The binder covers a largely nonpolar surface on a PPM-type phosphatase domain-containing protein from Actinomycetes, where a helix lies beside several strands, with charged residues around the rim. The binder is a 76-residue minibinder that meets this surface with its first two helices and the loop between them. All the structures and binding effects here come from calculation, not experiment.

Target sequence: MTVTADGRTHVGLVRKRNEDAHLVGRHLLAVADGLGGHVAGDVASSTAIDAVRAFDRPIAPADLAVHLGRAVAAANDALLEVTSARPECAGMGTTLVGLAWAGNIAIVVNIGDSRAYLLRGGELRQISEDHVYGNLVGGAERVPELPGRLSRFLDGRRDGRSPDLVPLVVLPGDRLLLCSDGLSNPVPDGTIAAALGRPARAGDVAERLVALALERGGPDNVTVVVADVE

Starting binder: SDFKVILKILAESRGSKVKFIDDQFKIFKELGKKDFEENKDKYKKAGLDLDEVEKMLNSDDKDDMIELAILVYGNQ

Here is the predicted structure of the unmutated complex.
Amino acid sequence: MTVTADGRTHVGLVRKRNEDAHLVGRHLLAVADGLGGHVAGDVASSTAIDAVRAFDRPIAPADLAVHLGRAVAAANDALLEVTSARPECAGMGTTLVGLAWAGNIAIVVNIGDSRAYLLRGGELRQISEDHVYGNLVGGAERVPELPGRLSRFLDGRRDGRSPDLVPLVVLPGDRLLLCSDGLSNPVPDGTIAAALGRPARAGDVAERLVALALERGGPDNVTVVVADVE
Amino acid sequence: SDFKVILKILAESRGSKVKFIDDQFKIFKELGKKDFEENKDKYKKAGLDLDEVEKMLNSDDKDDMIELAILVYGNQ
Repeated sequence: MTVTADGRTHVGLVRKRNEDAHLVGRHLLAVADGLGGHVAGDVASSTAIDAVRAFDRPIAPADLAVHLGRAVAAANDALLEVTSARPECAGMGTTLVGLAWAGNIAIVVNIGDSRAYLLRGGELRQISEDHVYGNLVGGAERVPELPGRLSRFLDGRRDGRSPDLVPLVVLPGDRLLLCSDGLSNPVPDGTIAAALGRPARAGDVAERLVALALERGGPDNVTVVVADVE
Repeated sequence: SDFKVILKILAESRGSKVKFIDDQFKIFKELGKKDFEENKDKYKKAGLDLDEVEKMLNSDDKDDMIELAILVYGNQ
């Protein structure tokens, strides 16, 4: 089984800085959406992605979960190291959504509200569950803005902020998408599904998805990684 | 077998929250039923109650799949 992937990123049309980062590795794909006051968000996302890059290597299928757990821990430790050395980065954090595979087994790892989707047989399914208060707390809809607020992200703290793991059996013809919310907030799922369903290379689809976010006003940084299972 | 790889992943993922997508869960159950039918002696040699294993494999409760993984690969 072969996975072919490509990605695109854009600052959007409103934000001044691109605080997203991504990895298109041979064995590991990831998107990180940086958070924090002042300029710390781009430090957070790039720190997390740089840390997980060391885990872009072949592994046995049965070791996927441990491998991804170690990658997330390394990203979190790297954030702690930066905030310890640079007080101006205090309070920084990032989402992380990733994909690793071996044989026909894949695992999506997620912490935050960046997303993973699977397109199979023309049907788009969100694989990840957003870590937002609307998914966690009953009655969150009664407090304005609370349902969409992040409930979990990487920030260097070691206080039980575990990622979600979603195991998959992947098939030839599957297409996967990792993205920041700069895609998923402005672009409807049906439009995303239509773009992913086109018989085009991963890079052309990624470019089209970014263009769709910009056509919808580019309200946030937008980052996508598209993967084809062959 | 692919099912035993999946069980090891589930058993080792205890510190992270495992989420199942419904169509993937159906695939896992199908793989598990096939593995069980082909390897009953191995389950019995591992000290597992075959009726209990079959019950877990037929369950729609996703926590039963995780529990089966722990019985097969986990000692915690």

Binder helix 1 lies over target P61, A62, V66, I105 and I107. The loop runs alongside target P163 to P167, pairing backbone to backbone, and helix 2 reaches target R125 and P167 to V169. Each mutant is built on the running best and compared with it.

## Mutant 1: E12D, K17E

E12D with K17E gives a predicted gain. In helix 1, the shorter D12 keeps its contact with target V66 but no longer crowds the like-charged target D63. In the loop, E17 keeps the backbone hydrogen bonds to target P163 and L165, touches D164, and removes a positive charge near R152. Less repulsion may help, but neither mutation is tested alone here. Both carry forward.

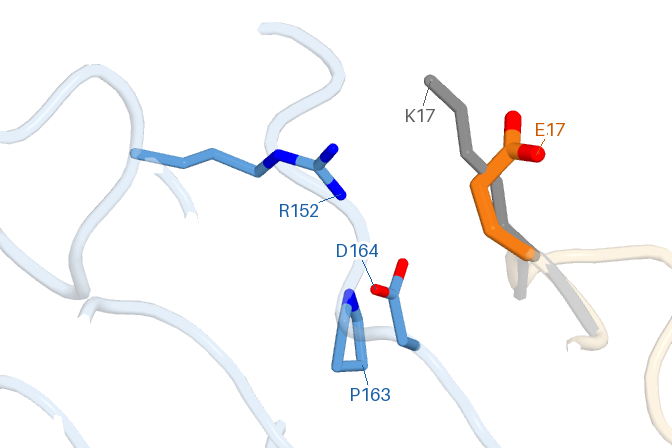
K17E near target R152, P163 and D164, with the old side chain in gray, the new one in orange and target residues in blue. Each close-up shows one of several predicted models, with close polar atoms joined by dashes; the text follows the consensus of the predictions, so the two can differ.

## Mutant 2: V5I, K19I, L31Y

V5I, K19I and L31Y together are predicted to be neutral. Binder I19 trades the lysine's salt bridge to target E129 for packing against E129 and V166, with its backbone still paired to L165. I5 stays on target P61, and Y31 only grazes the target. Helix 1 loses some contacts, including the hydrogen bond from D2 to target N104. The running best stays.

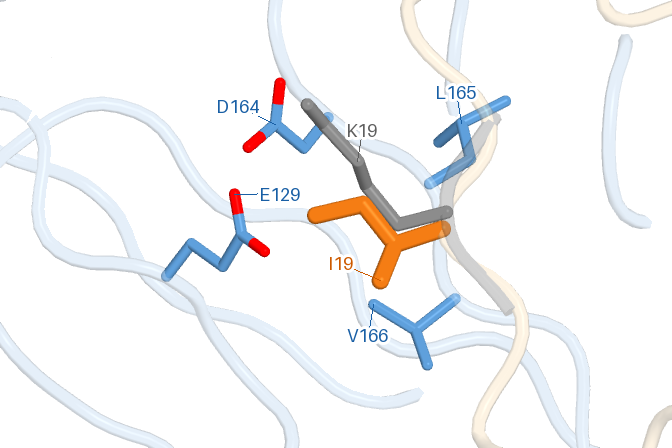
K19I beside target E129, D164, L165 and V166.

## Mutant 3: D2A, Q24N

D2A plus Q24N produces a large predicted loss and is dropped. A2 cannot hydrogen bond to target N104, and binder E17 loses its backbone bond to target P163. In helix 2, N24 still touches target L168 and bonds to the V169 backbone, as glutamine does. Mutant 2 loses the N104 bond with no net cost, so the contacts do not readily explain so large a drop.

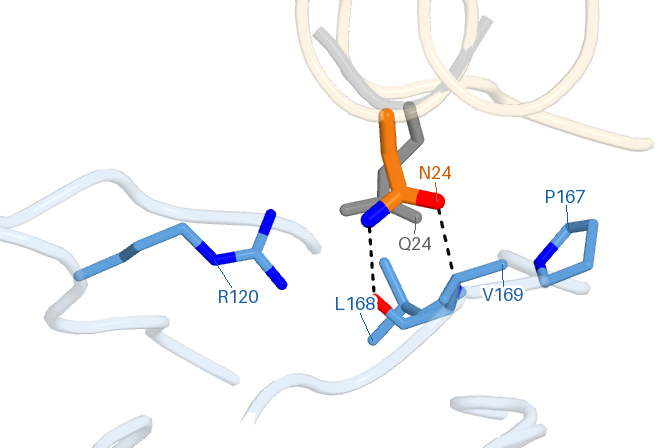
Q24N with target R120, P167, L168 and V169.

## Mutant 4: E52K

E52K is computed to make no real difference and is not kept. The position is in binder helix 3, where neither side chain has a lasting contact with the target, which probably explains why reversing the charge matters so little.

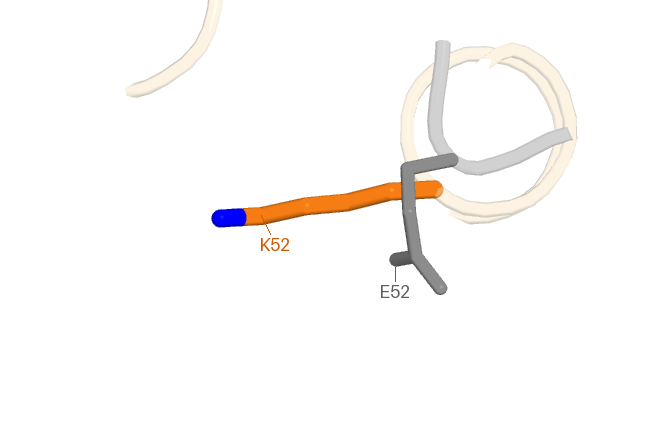
E52K, with no target residue close enough to draw.

## Mutant 5: S13A, R14P, D23E

The combination of S13A, R14P and D23E is predicted to boost binding. In helix 2, the longer E23 keeps the salt bridge to target R125 and now also lies against that arginine. A13 just brushes target L165, and position 14 makes no steady contact before or after. Alanine may stabilize helix 1 and proline may stiffen the loop, so the credit cannot be assigned. All three join the running best.

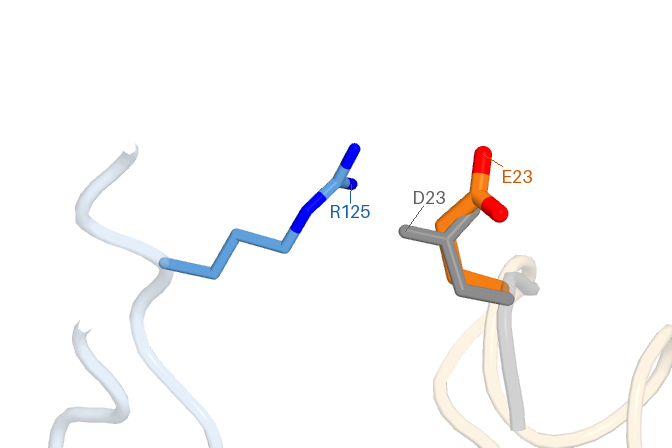
D23E next to target R125.

## Mutant 6: V18Y, F28L

For V18Y with F28L, the predicted effect is negative. Y18 reaches target A65, L165 and P167, giving the loop more contact than valine does. In helix 2, however, L28 gives up all of the phenylalanine's packing against target P167, L168 and V169. Binder D12 also shifts from target V66 toward D63. Losing the ring at 28 is a plausible cause, though not an isolated one. Neither mutation is kept.

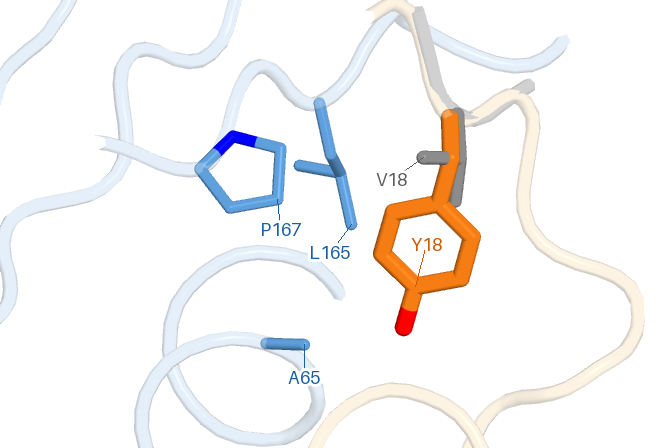
V18Y against target A65, L165 and P167.

## Mutant 7: L48N

L48N is predicted to be neutral. This binder loop position is off the interface with either side chain, so making it polar changes no target contact. The running best is unchanged.

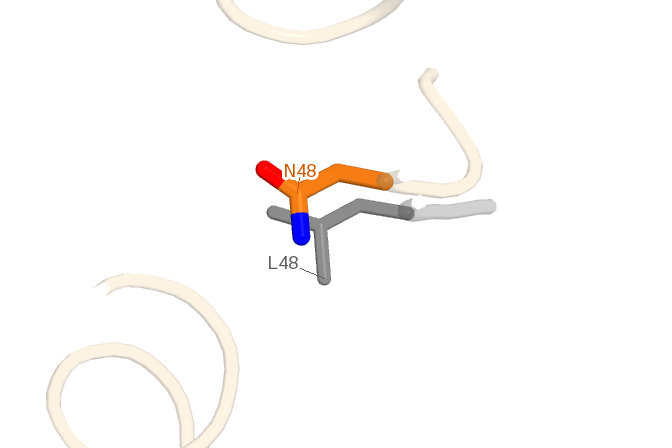
L48N, too far from the target for any of its residues to appear.

## Mutant 8: K8D, A13F, E23Q

K8D, A13F and E23Q are computed to be strongly unfavorable as a set, and are discarded. Q23 still touches target R125 but has no charge for a salt bridge, and D8 largely withdraws from target A62. F13 adds contact with target A65, V66 and L165, while the nearby binder loop loses hydrogen bonds to target S162 and P163. The ring may be displacing the loop, and the lost salt bridge may add to the cost.

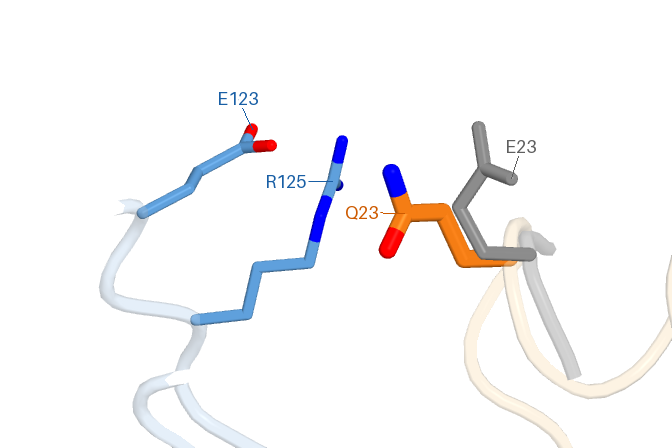
E23Q near target E123 and R125.

## Mutant 9: S16F

S16F is predicted to be beneficial. The loop serine touches only target L165, whereas phenylalanine also reaches L68, G69, V109 and P163, between the target's helix and strands. Binder F20 gains contact with target P167 too. This single mutation suggests that the ring fills a hydrophobic pocket that serine leaves mostly empty. F16 carries forward.

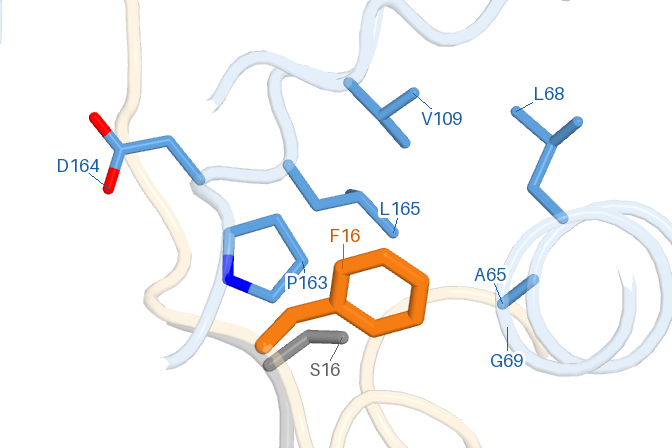
S16F among target L68, G69, V109, P163 and L165.

## Mutant 10: E17N, K19R

E17N with K19R brings no appreciable predicted change. N17 removes a negative charge near target D164, and R19 preserves the salt bridge to target E129. Both keep their backbone hydrogen bonds, which may matter more here than the side chains do. The running best stays.

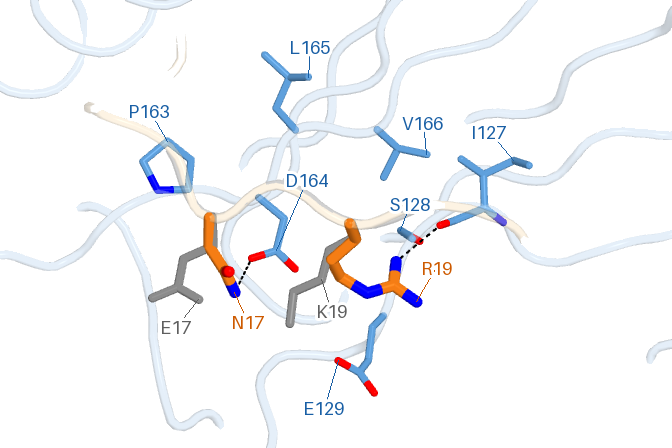
K19R and E17N along target E129 and P163 to V166.

## Mutant 11: I6V, L10F, E23W

I6V, L10F and E23W together are predicted to diminish binding sharply. In helix 1, the smaller V6 nearly loses target I105, while F10 makes fuller contact with target P167. W23 spreads over target L118, R120 and R125 but forfeits the salt bridge. As in mutant 8, a large drop accompanies loss of the acid at 23, again with other mutations present. None is retained.

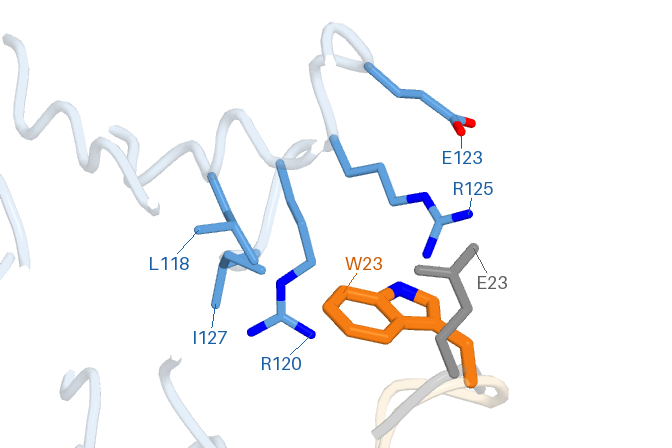
W23, from the E23W mutation, beside target L118, R120 and R125.

## Mutant 12: F16Y

F16Y is computed to be neutral. Tyrosine keeps the ring against target V109, P163 and L165, loses L68, and hydrogen bonds to the backbone of A65 and G69. Those bonds may only repay the cost of burying a hydroxyl. F16 stays.

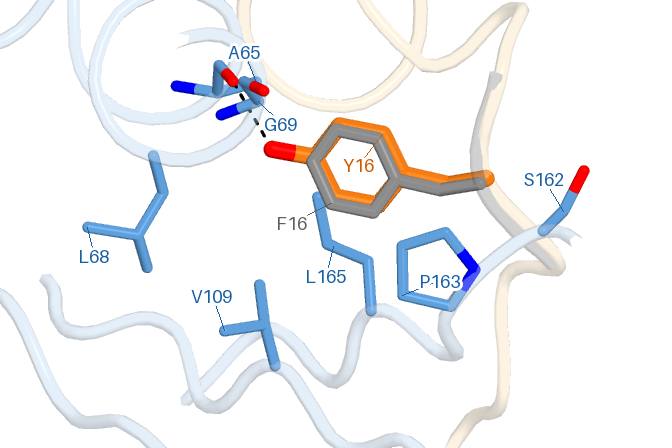
F16Y with target A65, L68, G69, V109, P163 and L165.

## Mutant 13: E17K

Restoring the original lysine with E17K has a negligible predicted effect. K17 exchanges a like-charge neighbor, target D164, for another, R152, and the backbone pairing holds. This suggests that the gain in mutant 1 owes more to E12D, although the surrounding sequence has since changed. E17 stays.

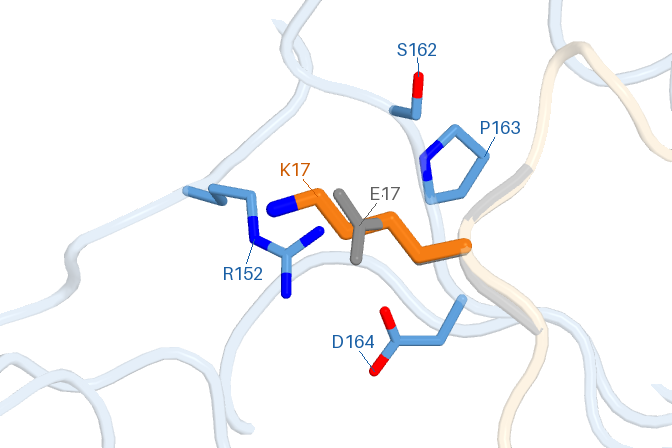
E17K near target R152, P163 and D164.

## Mutant 14: V18I

V18I gives neither a predicted gain nor a loss. Both side chains only skim target L165, so the added carbon finds little to bury. Binder G15 loses its hydrogen bond to target S162 without evident cost. V18 stays.

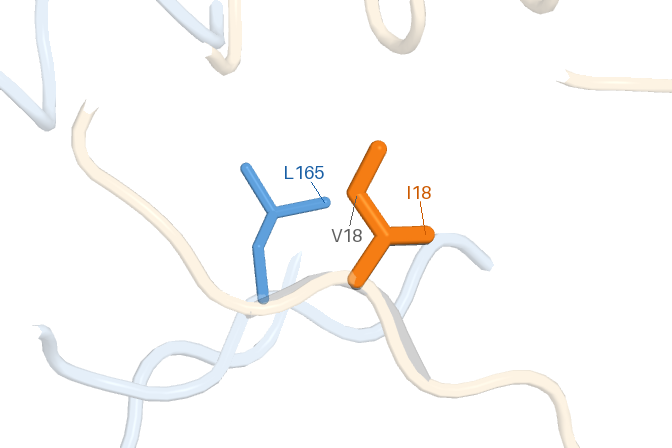
V18I beside target L165.

## Mutant 15: I9L, Q24I, F28H

The predicted effect of I9L, Q24I and F28H is strongly negative. In helix 1, L9 moves toward target A62 and away from I107 and L165. I24 still touches target L168, but its side chain cannot hydrogen bond to the V169 backbone. H28 replaces broad nonpolar packing with a hydrogen bond to the target P167 backbone. Any of these could contribute, and all are dropped.

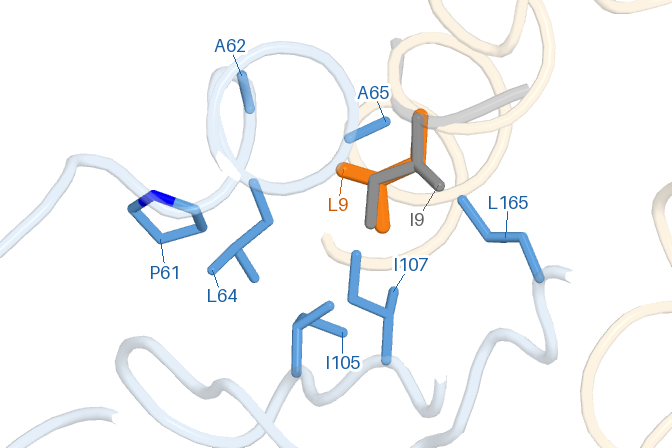
I9L among target A62, L64, A65, I107 and L165.

## Mutant 16: F28W

F28W results in a predicted loss. Tryptophan keeps target P167 but loses L168 and V169, and binder F20 also comes away from P167. With leucine and histidine missing that packing as well, the site appears to suit the shape of phenylalanine rather than bulk or aromaticity in general. F28 stays.

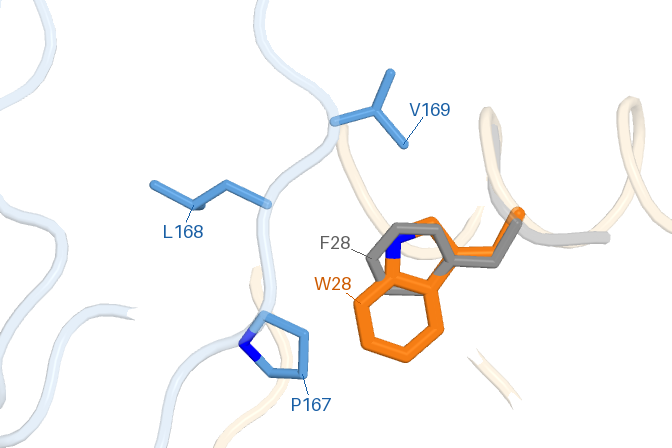
F28W at target P167, L168 and V169.

## Mutant 17: V5L

V5L is predicted to leave binding about the same. L5 keeps target P61 and I105 and adds A102, while binder D2 and I9 slightly rearrange their contacts. This part of helix 1 seems to accept several aliphatic side chains. The mutation is not kept.

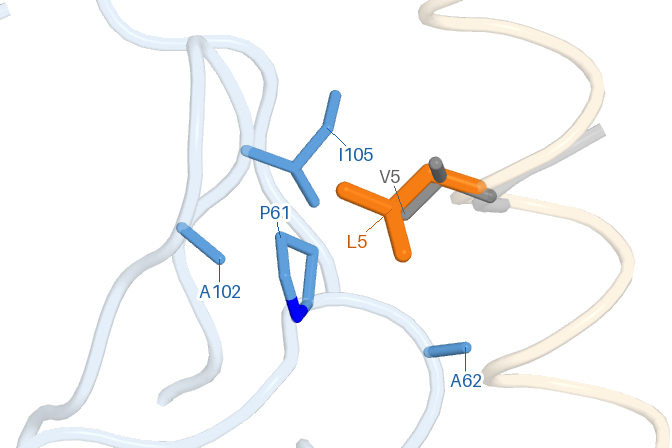
V5L with target P61, A62, A102 and I105.

## Mutant 18: D2M

D2M is computed to be neutral and is not kept. Methionine gives up the hydrogen bond to target N104 and instead rests against N104, I105 and V169. That bond therefore looks replaceable, at least by a side chain long enough to maintain contact.

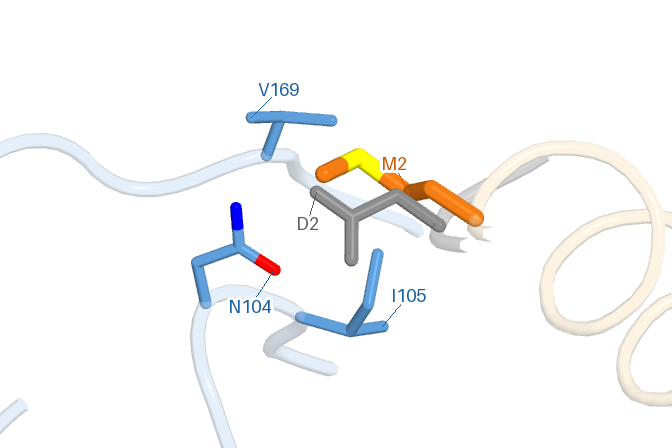
D2M beside target N104, I105 and V169.

## What the target wants

The best design overall is mutant 9, which carries E12D, S13A, R14P, S16F, K17E and D23E. It has a large predicted gain over the start and a confidently modelled interface.

Final binder: SDFKVILKILADAPGFEVKFIDEQFKIFKELGKKDFEENKDKYKKAGLDLDEVEKMLNSDDKDDMIELAILVYGNQ

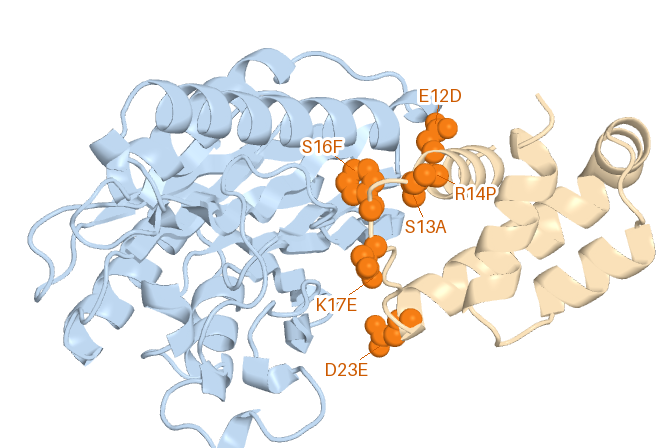
The final complex, with the target in pale blue, the binder in pale orange and side chains that differ from the start as orange spheres.

The predictions favor two aromatic anchors on the binder, both supported by single mutations: phenylalanine or tyrosine at 16, in the pocket by target V109 and L165, and phenylalanine at 28, across target P167 to V169. Between them, binder positions 17 and 19 pair with the target through their backbones and tolerate varied side chains.

On weaker evidence, from combined mutations, the predictions favor an acid at 23 for target R125, glutamine at 24 for the V169 backbone, isoleucines at 6 and 9 for the nonpolar patch around target I105 and I107, and aspartate over glutamate at 12, near target D63. Binder position 5 accepts valine, isoleucine or leucine, and the substitutions at 48 and 52 matter little.

The changes to avoid are replacing F28, removing the charge at 23, and adding bulk that may unseat the loop. Large rings at 13, 18 and 23 all add contacts yet belong to mutants with predicted losses, so extra contact is a poor guide when existing interactions are given up along with it.